# Designing an antibody against Cse2/CasB

The surface covered by this antibody lies on the type I-E CRISPR-associated protein Cse2/CasB. It combines helices and loops, mixing acidic and polar side chains with aromatic and aliphatic patches. The binder is an Fv with heavy (HC) and light (LC) variable domains. All structures here are predictions, and every effect on binding is computed from them, not measured.

Target sequence: MSDTIQKKLMILNDSHKKIIDEWFSMLQQRQCKFNGINYNGRKLRAELRRVSLSELIILQDGYTILANKLLNNDSKLAQTDIHYHALQILVNVAVFAELNNDKAPFAAQLSEKVKGGERNYLSKLRFERLLNSETPEEFCQRLIRAVKLRGEKGVNLTSLADGIFLWMQEWYAREHNWPANTNPLKRFSTRWAMDYFSTKNNTKE

Starting antibody: VH: EVQLQESGAELMKPGASVKISCKATGYSITNNAIEWIKQRPGHSLEWIGEILLFFGRAYYNEKVKGKVTFTADASSNTAYMQLSSLTSEDSAVYYCARGNGFYNYWGQGTTLTVSS VL: DIELTQSPATLSVTPGDSVSLSCRASQSVHLYLHWYQQKSHESPRLLIKYAKVLESGIPSRFSGSGSGTDFTLSINSVETEDFGVYFCQQRYSGPYTFGGGTKLDIK

In silico complex, binder last:
């Protein structure tokens, strides 16, 4: 108990998880329905993969259908600059995931050993650099690399998304000189470091 | 329909305090930031800051630190901006706007005149 | 603070002319730049969001281009209702700054 500091999600809830999981599943299919509308999900995914954070991702149908479902008046996730930026990062990163794998937190998945070796999927040095990203663009680029290194093992999309939203809130707080969260265990870097450096085999209970 | 209705024009003396209201209809102020913008005659728009009721936070332009306080009342769906220690430089039109990544809805503006 | 420089300060044209208004940022704001129109004695009105996306209800003679530090608002065939002041705003990093404005006047 006391040696496991992983907590439930900080920003997102189970309703948000369902939306993100369904959106990701839709992107893997040639014909699918999302929110009552028919799409070619694999075409949308290809279009999103060609767009960088510095381009008009908001014009892409693959982004828009998630944004409309996740950030609306009925959701418990406010429609603010903070959350729109976080969503743009999430979409830019998630389209490179091969599989939605929710068996462990995303940061814990980065510390798993590559099959047939002794190396982590993301090295300790690279993980520390990821935690210390200074800009949304740098964070996005490093996340894309980390997701690609996971390859066919996949990533926990909701855990990844929750971390992106938390990181973005903290970045905005620094840019606005808001006080830091008084509980250090609620901070992005602490939560992800605890997941990555867990004493257990990073398997979910 | 989304609308933002501000309180009426104010004529104030130097050193006084004033509280400008911004009542929202058509949505809950917990869903978006309410942002405040100042415009002095013949000048550009100046961002004063925002209240993010969802986060329980306010963020102020450093230039107005100590001058401005944001509050909000979710039950009346109304945001407030209080300006203290008024000077003639505070004479301006003050807008509230719904922060949804951009301002697609603005209040009508509140004219504040500070004169001796 | 990210500074936005708008040029020209004033532009005098006749209806039917096409114009371009410039907004330059002191550092990259990526796509987080928005354009507003303000007519005399009115609140500002959103025209273009994210540098290039036309707001619903805005005439198609308005368009936006650019990313990073250099942005342009274009009006093809100016109409009499288009005269007023145009502001750009960046929302990449707080404080969210506005440009000084470009006044579009009838010649």
């Amino acid at each position: 108990m006391s040696d496991t500091i992983q907590k439930k999600l900080m920003i997102l809830n189970d309703s948000h998880k369902k939306i993100i999981d369904e959106w990701f599943s839709m992107l893997q299919q040639r014909q699918c329905k999302f929110n009552g509308i028919n799409y070619n999900g694999r075409k949308l995914r290809a279009e999103l993969r060609r767009v960088s954070l510095s381009e008009l991702i908001i014009l892409q149908d693959g982004y828009t259908i998630l944004a409309n479902k996740l950030l609306n008046n009925d959701s418990k996730l406010a429609q603010t600059d903070i959350h729109y930026h976080a969503l743009q990062i999430l979409v830019n990163v998630a389209v490179f995931a091969e599989l939605n794998n929710d068996k462990a937190p995303f940061a814990a998945q980065l510390s798993e050993k590559v099959k047939g070796g002794e190396r982590n999927y993301l090295s300790k040095l690279r993980f520390e650099r990821l935690l210390n990203s200074e800009t949304p663009e740098e964070f996005c680029q490093r996340l894309i690399r980390a997701v690609k290194l996971r390859g066919e093992k996949g990533v926990n999309l909701t855990s990844l998304a929750d971390g992106i939203f938390l990181w973005m809130q903290e970045w905005y707080a620094r840019e606005h000189n808001w006080p830091a969260n008084t509980n250090p265990l609620k901070r992005f870097s602490t939560r992800w470091a605890m997941d990555y450096f867990s004493t257990k085999n990073n398997t979910k209970e | 329909e989304v609308q933002l209705q501000e309180s009426g024009a104010e004529l104030m003396k130097p050193g006084a305090s004033v509280k400008i209201s911004c009542k929202a209809t058509g949505y809950s102020i917990t869903n978006n930031a309410i942002e405040w913008i100042k415009q002095r005659p013949g000048h550009s728009l100046e961002w004063i800051g925002e209240i993010l009721l969802f986060f329980g936070r306010a963020y102020y332009n450093e230039k107005v630190k100590g001058k401005v306080t944001f509050t909000a009342d979710a039950s009346s769906n109304t945001a407030y901006m209080q300006l203290s220690s008024l000077t003639s430089e505070d004479s301006a039109v003050y807008y509230c706007a719904r922060g949804n990544g951009f301002y697609n809805y603005w209040g009508q503006g509140t004219t504040l005149t500070v004169s001796s | 603070d990210i500074e936005l420089t708008q040029s020209p300060a004033t532009l005098s044209v006749t209806p039917g002319d096409s114009v371009s208004l410039s907004c330059r940022a002191s550092q990259s704001v990526h796509l987080y730049l928005h354009w507003y129109q303000q007519k005399s004695h009115e609140s500002p009105r959103l025209l273009i969001k994210y540098a290039k996306v036309l707001e619903s209800g805005i005439p198609s003679r308005f368009s936006g281009s650019g990313s990073g530090t250099d942005f342009t608002l274009s009006i093809n065939s100016v109409e009499t209702e288009d005269f007023g002041v145009y502001f750009c705003q960046q929302r990449y990093s707080g404080p969210y700054t506005f440009g000084g404005g470009t006044k579009l006047d009838i010649k």

Numbering is sequential along each chain. Binder residues carry HC or LC, and unprefixed residues belong to the target.

In the starting model, the heavy chain meets the stretch from A78 to H83, along with Q169, H176 and W178. The light chain covers S54 to L59 and reaches H85, Q88, E137 and E175. Both chains contact D81, through the backbone of HC G101 and a salt bridge from LC R91. Each variant is made from the running best, initially this design, and compared with it.

## 1. HC F54D

The predicted effect of HC F54D is strongly negative. In CDR-H2, the phenylalanine rests against A78 and H83; with aspartate, the complex cannot be modelled with confidence. A short, charged side chain probably cannot replace the ring's broad contact, and is costly to shield from water. The starting design remains the running best.

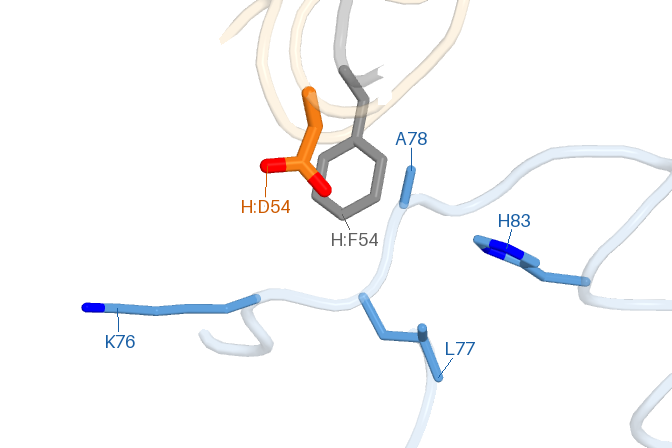
HC F54D near target A78 and H83, with the old side chain gray, the new one orange and target residues blue. Throughout, dashed lines are the polar contacts of just the one model drawn; the text goes by what most predictions agree on, which may be fewer bonds.

## 2. HC F55L/LC L31Y

With HC F55L/LC L31Y, the modelled interface improves. In CDR-H2, HC F55 lies against I82, H83 and Q169, whereas leucine meets W178, and neighboring HC F54 gains contact with T80. In CDR-L1, LC L31 touches S54 and E55; tyrosine covers E55 and L56 and hydrogen-bonds to Q88. Either the longer, polar reach of tyrosine or the repacking of CDR-H2 could account for the gain. Both substitutions enter the running best.

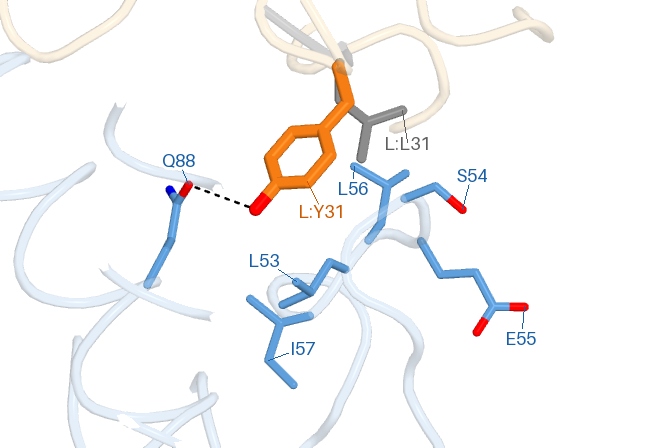
LC L31Y with target S54, E55, L56 and Q88.

## 3. HC N100T/LC Y31F

HC N100T/LC Y31F is computed to be unfavorable. In CDR-H3, asparagine sits against Q79, while threonine only grazes Q79, T80, D81 and Y84. Phenylalanine at LC 31 contacts S54, E55, L56 and Q88, but has no hydroxyl to bond with Q88. Either loss may matter, and the pair is dropped.

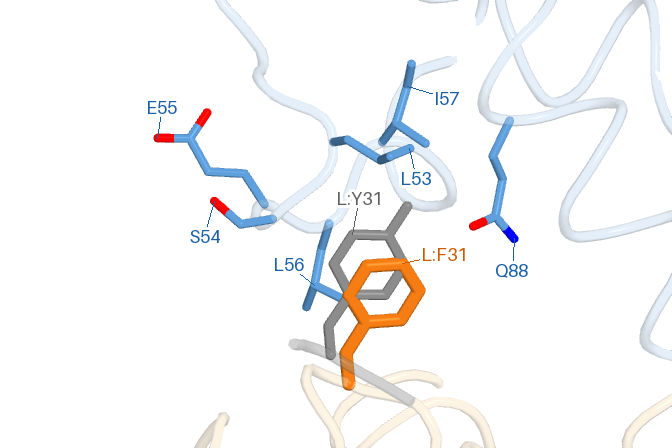
LC Y31F beside target S54, E55, L56 and Q88.

## 4. LC Y50W

LC Y50W is predicted to be harmful. Both rings at this CDR-L2 position lean on I58, so the larger one finds no new partner. Meanwhile, the backbone hydrogen bond from HC G101 to D81 disappears. The extra bulk may shift how the antibody sits, disturbing a contact made by the other chain. Tyrosine stays.

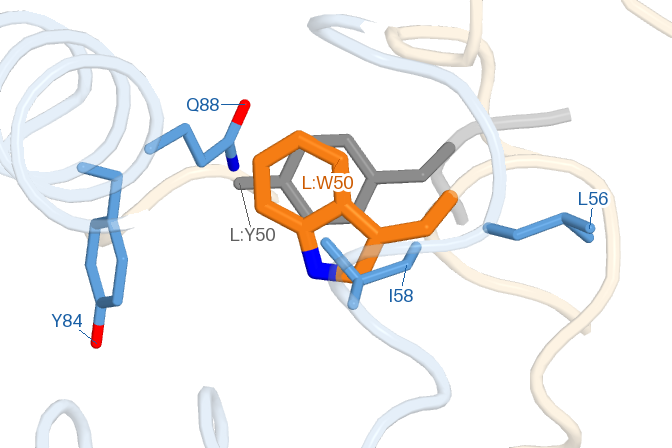
LC Y50W among target L56, I58, Y84 and Q88.

## 5. HC F54L

The modelled interface deteriorates sharply with HC F54L. Phenylalanine contacts A78, T80 and H83 in the running best, but the leucine variant yields no reliable bound arrangement. Since leucine and aspartate both fare badly, hydrophobicity alone seems insufficient: this patch probably needs the size and flat face of an aromatic ring. Phenylalanine is retained.

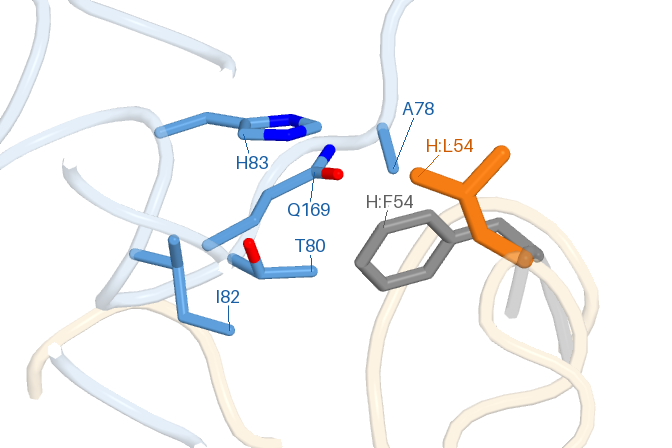
HC F54L with target A78, T80 and H83.

## 6. HC E35R/LC H30K

HC E35R/LC H30K is predicted to be strongly deleterious. Arginine in CDR-H1 turns a like-charge encounter with D81 into a salt bridge. In CDR-L1, however, histidine lies against E137 and hydrogen-bonds to it, whereas lysine holds no lasting contact. LC Y92 also loses its bond to E137, and LC Y32 its packing with H85 and Q88.

New contacts from HC R57 to P179 and HC N100 to Y84 evidently do not compensate. The blame cannot be divided, but an added salt bridge clearly does not guarantee a better model. Neither substitution is kept.

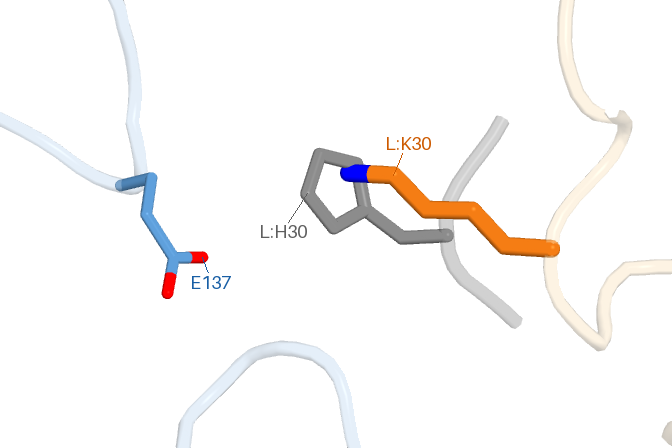
LC H30K and target E137.

## 7. HC L55S/LC G94N

For HC L55S/LC G94N, the predicted effect is negative. Serine gives up leucine's contact with W178. In CDR-L3, where glycine only skims E175 and H176, asparagine hydrogen-bonds to Y172 and H176 and nestles against the latter. HC L52 gains Y172 and HC F54 gains Q169, but HC N32 loses its bond to the Q79 backbone, LC H30 its packing with E137, and LC Y32 its packing with Q88. These scattered losses may outweigh the new bonds. The running best is unchanged.

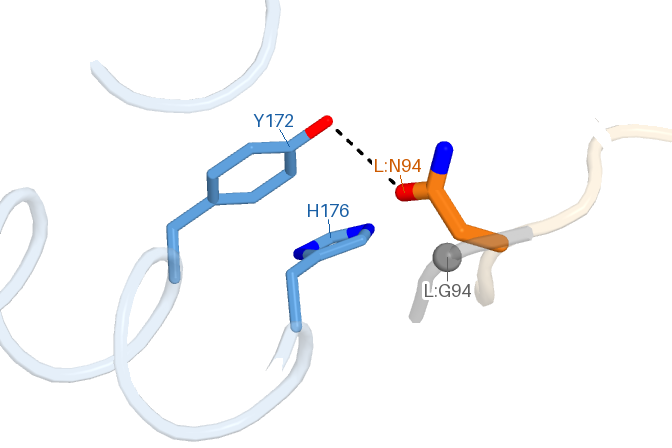
LC G94N with target Y172 and H176.

## 8. HC N32F/LC S93G

HC N32F/LC S93G is computed to be highly favorable. In CDR-H1, a hydrogen bond to the Q79 backbone gives way to a ring lying against that residue. In CDR-L3, serine's bond to E175 is lost, and glycine merely brushes W171 and E175. Elsewhere, HC E50 settles against Y172 and HC Y59 against A173.

Hydrogen bonds at a protein surface compete with water, so trading them for closer packing can pay. That may be happening here, although neither substitution can be credited alone. Both are carried forward.

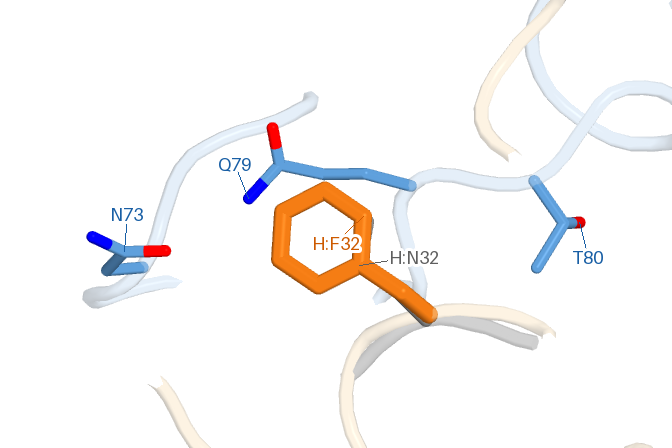
HC N32F near target N73, Q79 and T80.

## 9. HC A58L/LC Y31V

The predicted effect of HC A58L/LC Y31V is large and negative. In CDR-H2, leucine makes only the same marginal contact with W178 as alanine. Valine at LC 31 meets S54, giving up tyrosine's contacts with E55, L56 and Q88. LC V53 gains I58 and L59, while LC Y96 loses its packing with D81. Valine may be too short, or leucine may crowd its own loop. Both are discarded.

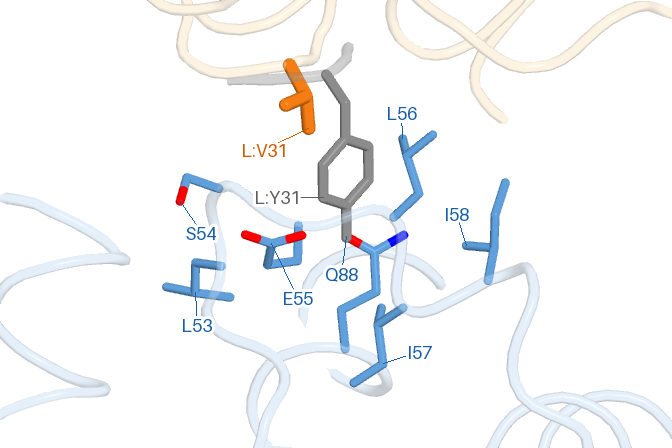
LC Y31V with target S54, E55, L56 and Q88.

## 10. HC N100P

HC N100P is predicted to be deleterious. Asparagine has only glancing contacts in the running best, whereas proline fits against T80 and Y84. Yet HC G101 loses its backbone bond to D81, and LC Y32 its packing with Q88. Even the departure of HC E35 from the like charge of D81 does not offset this. Proline restricts the backbone and probably reshapes CDR-H3, so asparagine stays.

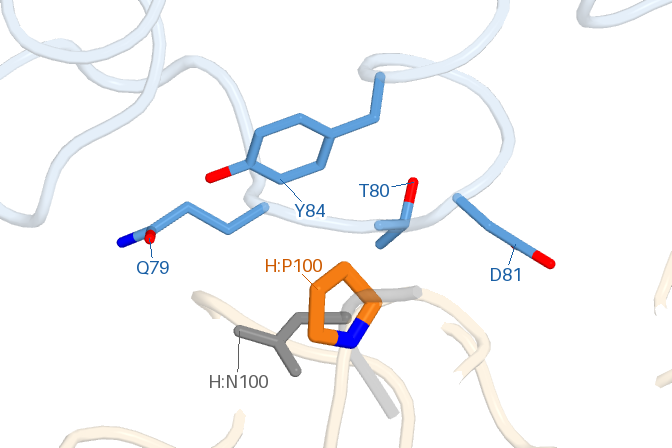
HC N100P alongside target Q79, T80, D81 and Y84.

## 11. LC Y96K

LC Y96K is predicted to be beneficial. The CDR-L3 tyrosine presses against D81 and Y172 and hydrogen-bonds to Y172. Lysine keeps a bond to Y172 without that packing, and the LC G93 backbone gains one to H176. A slimmer side chain may let the loop settle, and positive charge may suit the acidic surroundings, although lysine forms no salt bridge with D81. This variant becomes the running best.

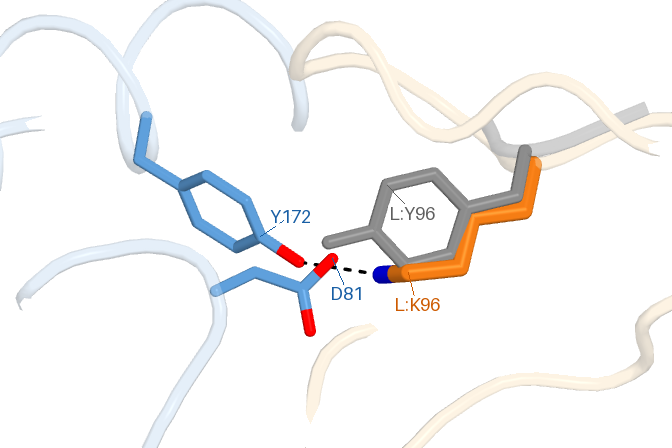
LC Y96K with target D81 and Y172.

## 12. HC A58G

HC A58G is predicted to be neutral. Alanine and glycine both make only slight contact with W178, so the methyl group appears to contribute little. The running best keeps alanine.

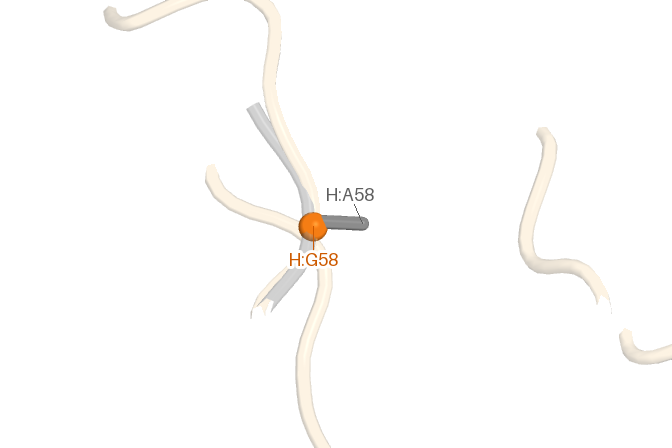
HC A58G, with no target residue close enough to be drawn.

## 13. LC Y31L

Restoring the original residue with LC Y31L is predicted to be harmless. Leucine contacts S54 in place of E55, L56 and Q88, while LC V53 picks up L59. Tyrosine's hydrogen bond is therefore dispensable in this background, which cautions against using it to explain variants 2, 3 and 9. With no clear gain, tyrosine stays.

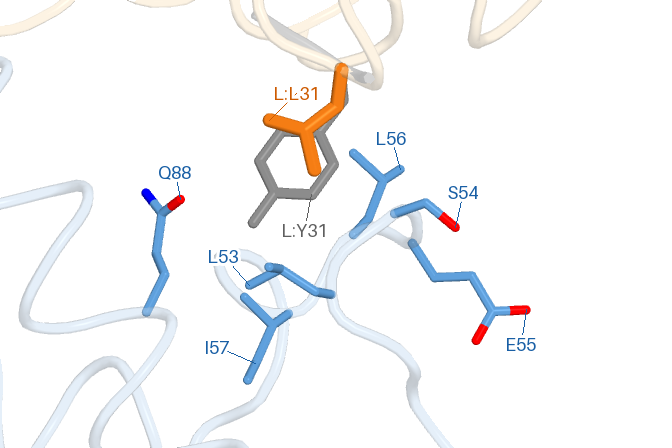
LC Y31L near target S54, E55, L56 and Q88.

## 14. HC N100I

With HC N100I, the modelled interface is essentially unchanged. Isoleucine makes firmer contact with Q79 than asparagine does, but LC Y92 loses contact with H85, and the two may cancel. This tolerance suggests that proline's difficulty lies in backbone geometry rather than lost polarity. Asparagine is retained.

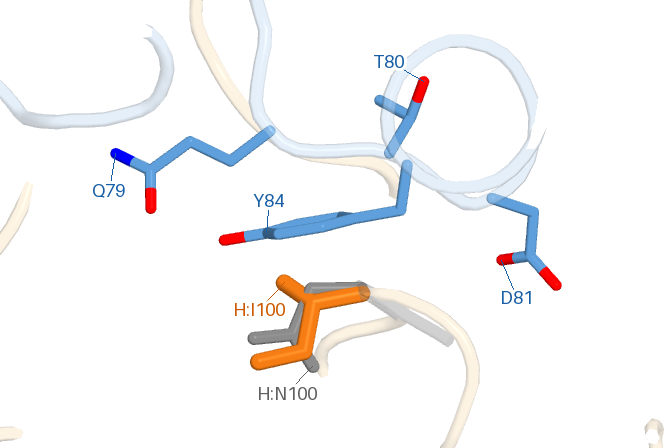
HC N100I beside target Q79, T80, D81 and Y84.

## 15. HC F54Y/LC G93S

HC F54Y/LC G93S has no appreciable predicted effect. Tyrosine preserves phenylalanine's contacts with A78, T80 and H83 and adds a hydrogen bond to T80. Serine contacts W171 and E175, but glycine's backbone bond to H176 is lost. The result fits a need for an aromatic ring at HC 54, though opposing effects could be hidden within the pair. Neither substitution is adopted.

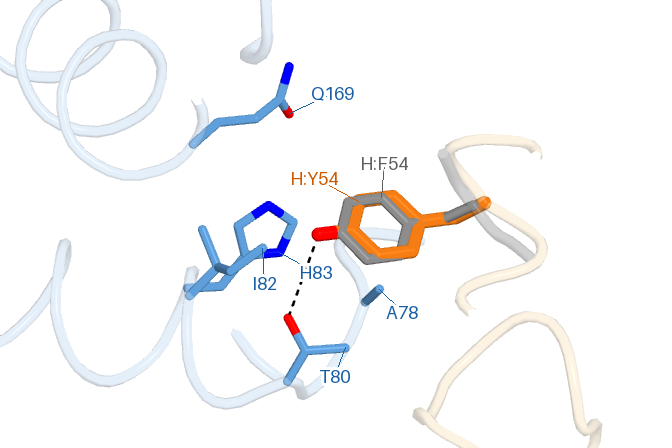
HC F54Y with target A78, T80 and H83.

## 16. LC Y32Q

LC Y32Q is computed to be unfavorable. This CDR-L1 tyrosine both lies against and hydrogen-bonds to H85 and Q88, whereas glutamine scarcely reaches Q88. The bonds from LC Y31 to Q88 and LC G93 to H176 also vanish, despite a new one from the LC G94 backbone to E175. The ring seems to position its neighbors as well as make its own contacts, and it is kept.

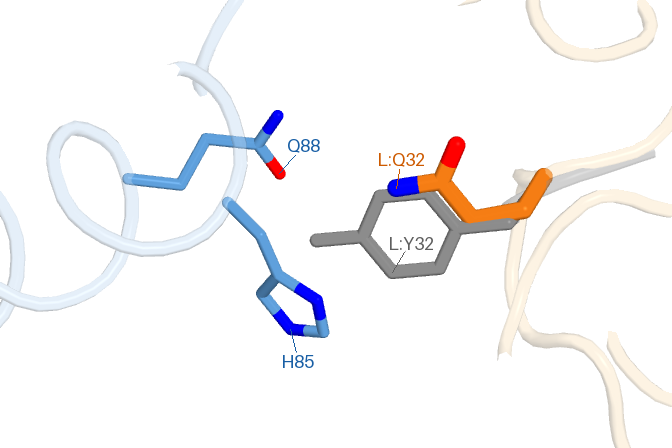
LC Y32Q with target H85 and Q88.

## What the target wants

The overall best is variant 11, carrying HC N32F/F55L and LC L31Y/S93G/Y96K. Its interface is modelled with confidence and is predicted to be much better than the starting one.

Final antibody: VH: EVQLQESGAELMKPGASVKISCKATGYSITNFAIEWIKQRPGHSLEWIGEILLFLGRAYYNEKVKGKVTFTADASSNTAYMQLSSLTSEDSAVYYCARGNGFYNYWGQGTTLTVSS VL: DIELTQSPATLSVTPGDSVSLSCRASQSVHYYLHWYQQKSHESPRLLIKYAKVLESGIPSRFSGSGSGTDFTLSINSVETEDFGVYFCQQRYGGPKTFGGGTKLDIK

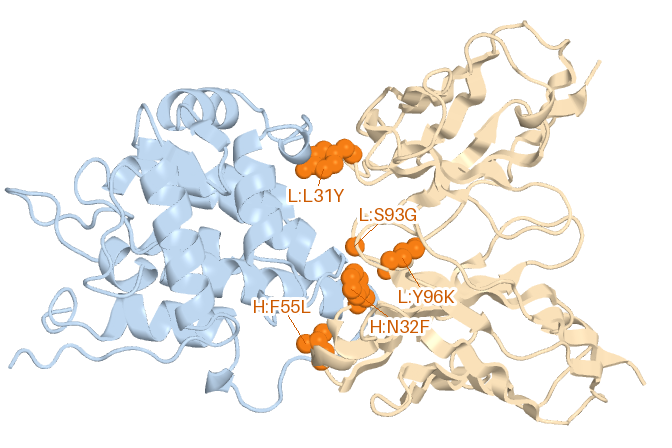
The final complex, with the target pale blue, the binder pale orange and side chains that differ from the start as orange spheres.

The predictions favor aromatic rings against the central stretch of the site: phenylalanine, or possibly tyrosine, at HC 54 for A78, T80 and H83, and tyrosine at LC 32 for H85 and Q88. Phenylalanine at HC 32, against Q79, belongs to the most favorable pair of substitutions. HC Y59 spans Y172, A173, H176 and W178, although it is never varied.

Polar contacts complete the best model. D81 engages LC R91 and the HC G101 backbone, while LC H30 and LC Y92 meet E137. Lysine is favored over tyrosine at LC 96, beside Y172, with glycines at LC 93 and 94 offering backbone bonds to H176. There is more freedom at LC 31 (tyrosine or leucine), HC 58 (alanine or glycine) and HC 100 (asparagine or isoleucine).

The predictions argue against losing the ring at HC 54 or LC 32, enlarging LC Y50 to tryptophan, or placing proline at HC 100. They also discourage adding a salt bridge or hydrogen bond at the expense of established contacts with Q88 and E137.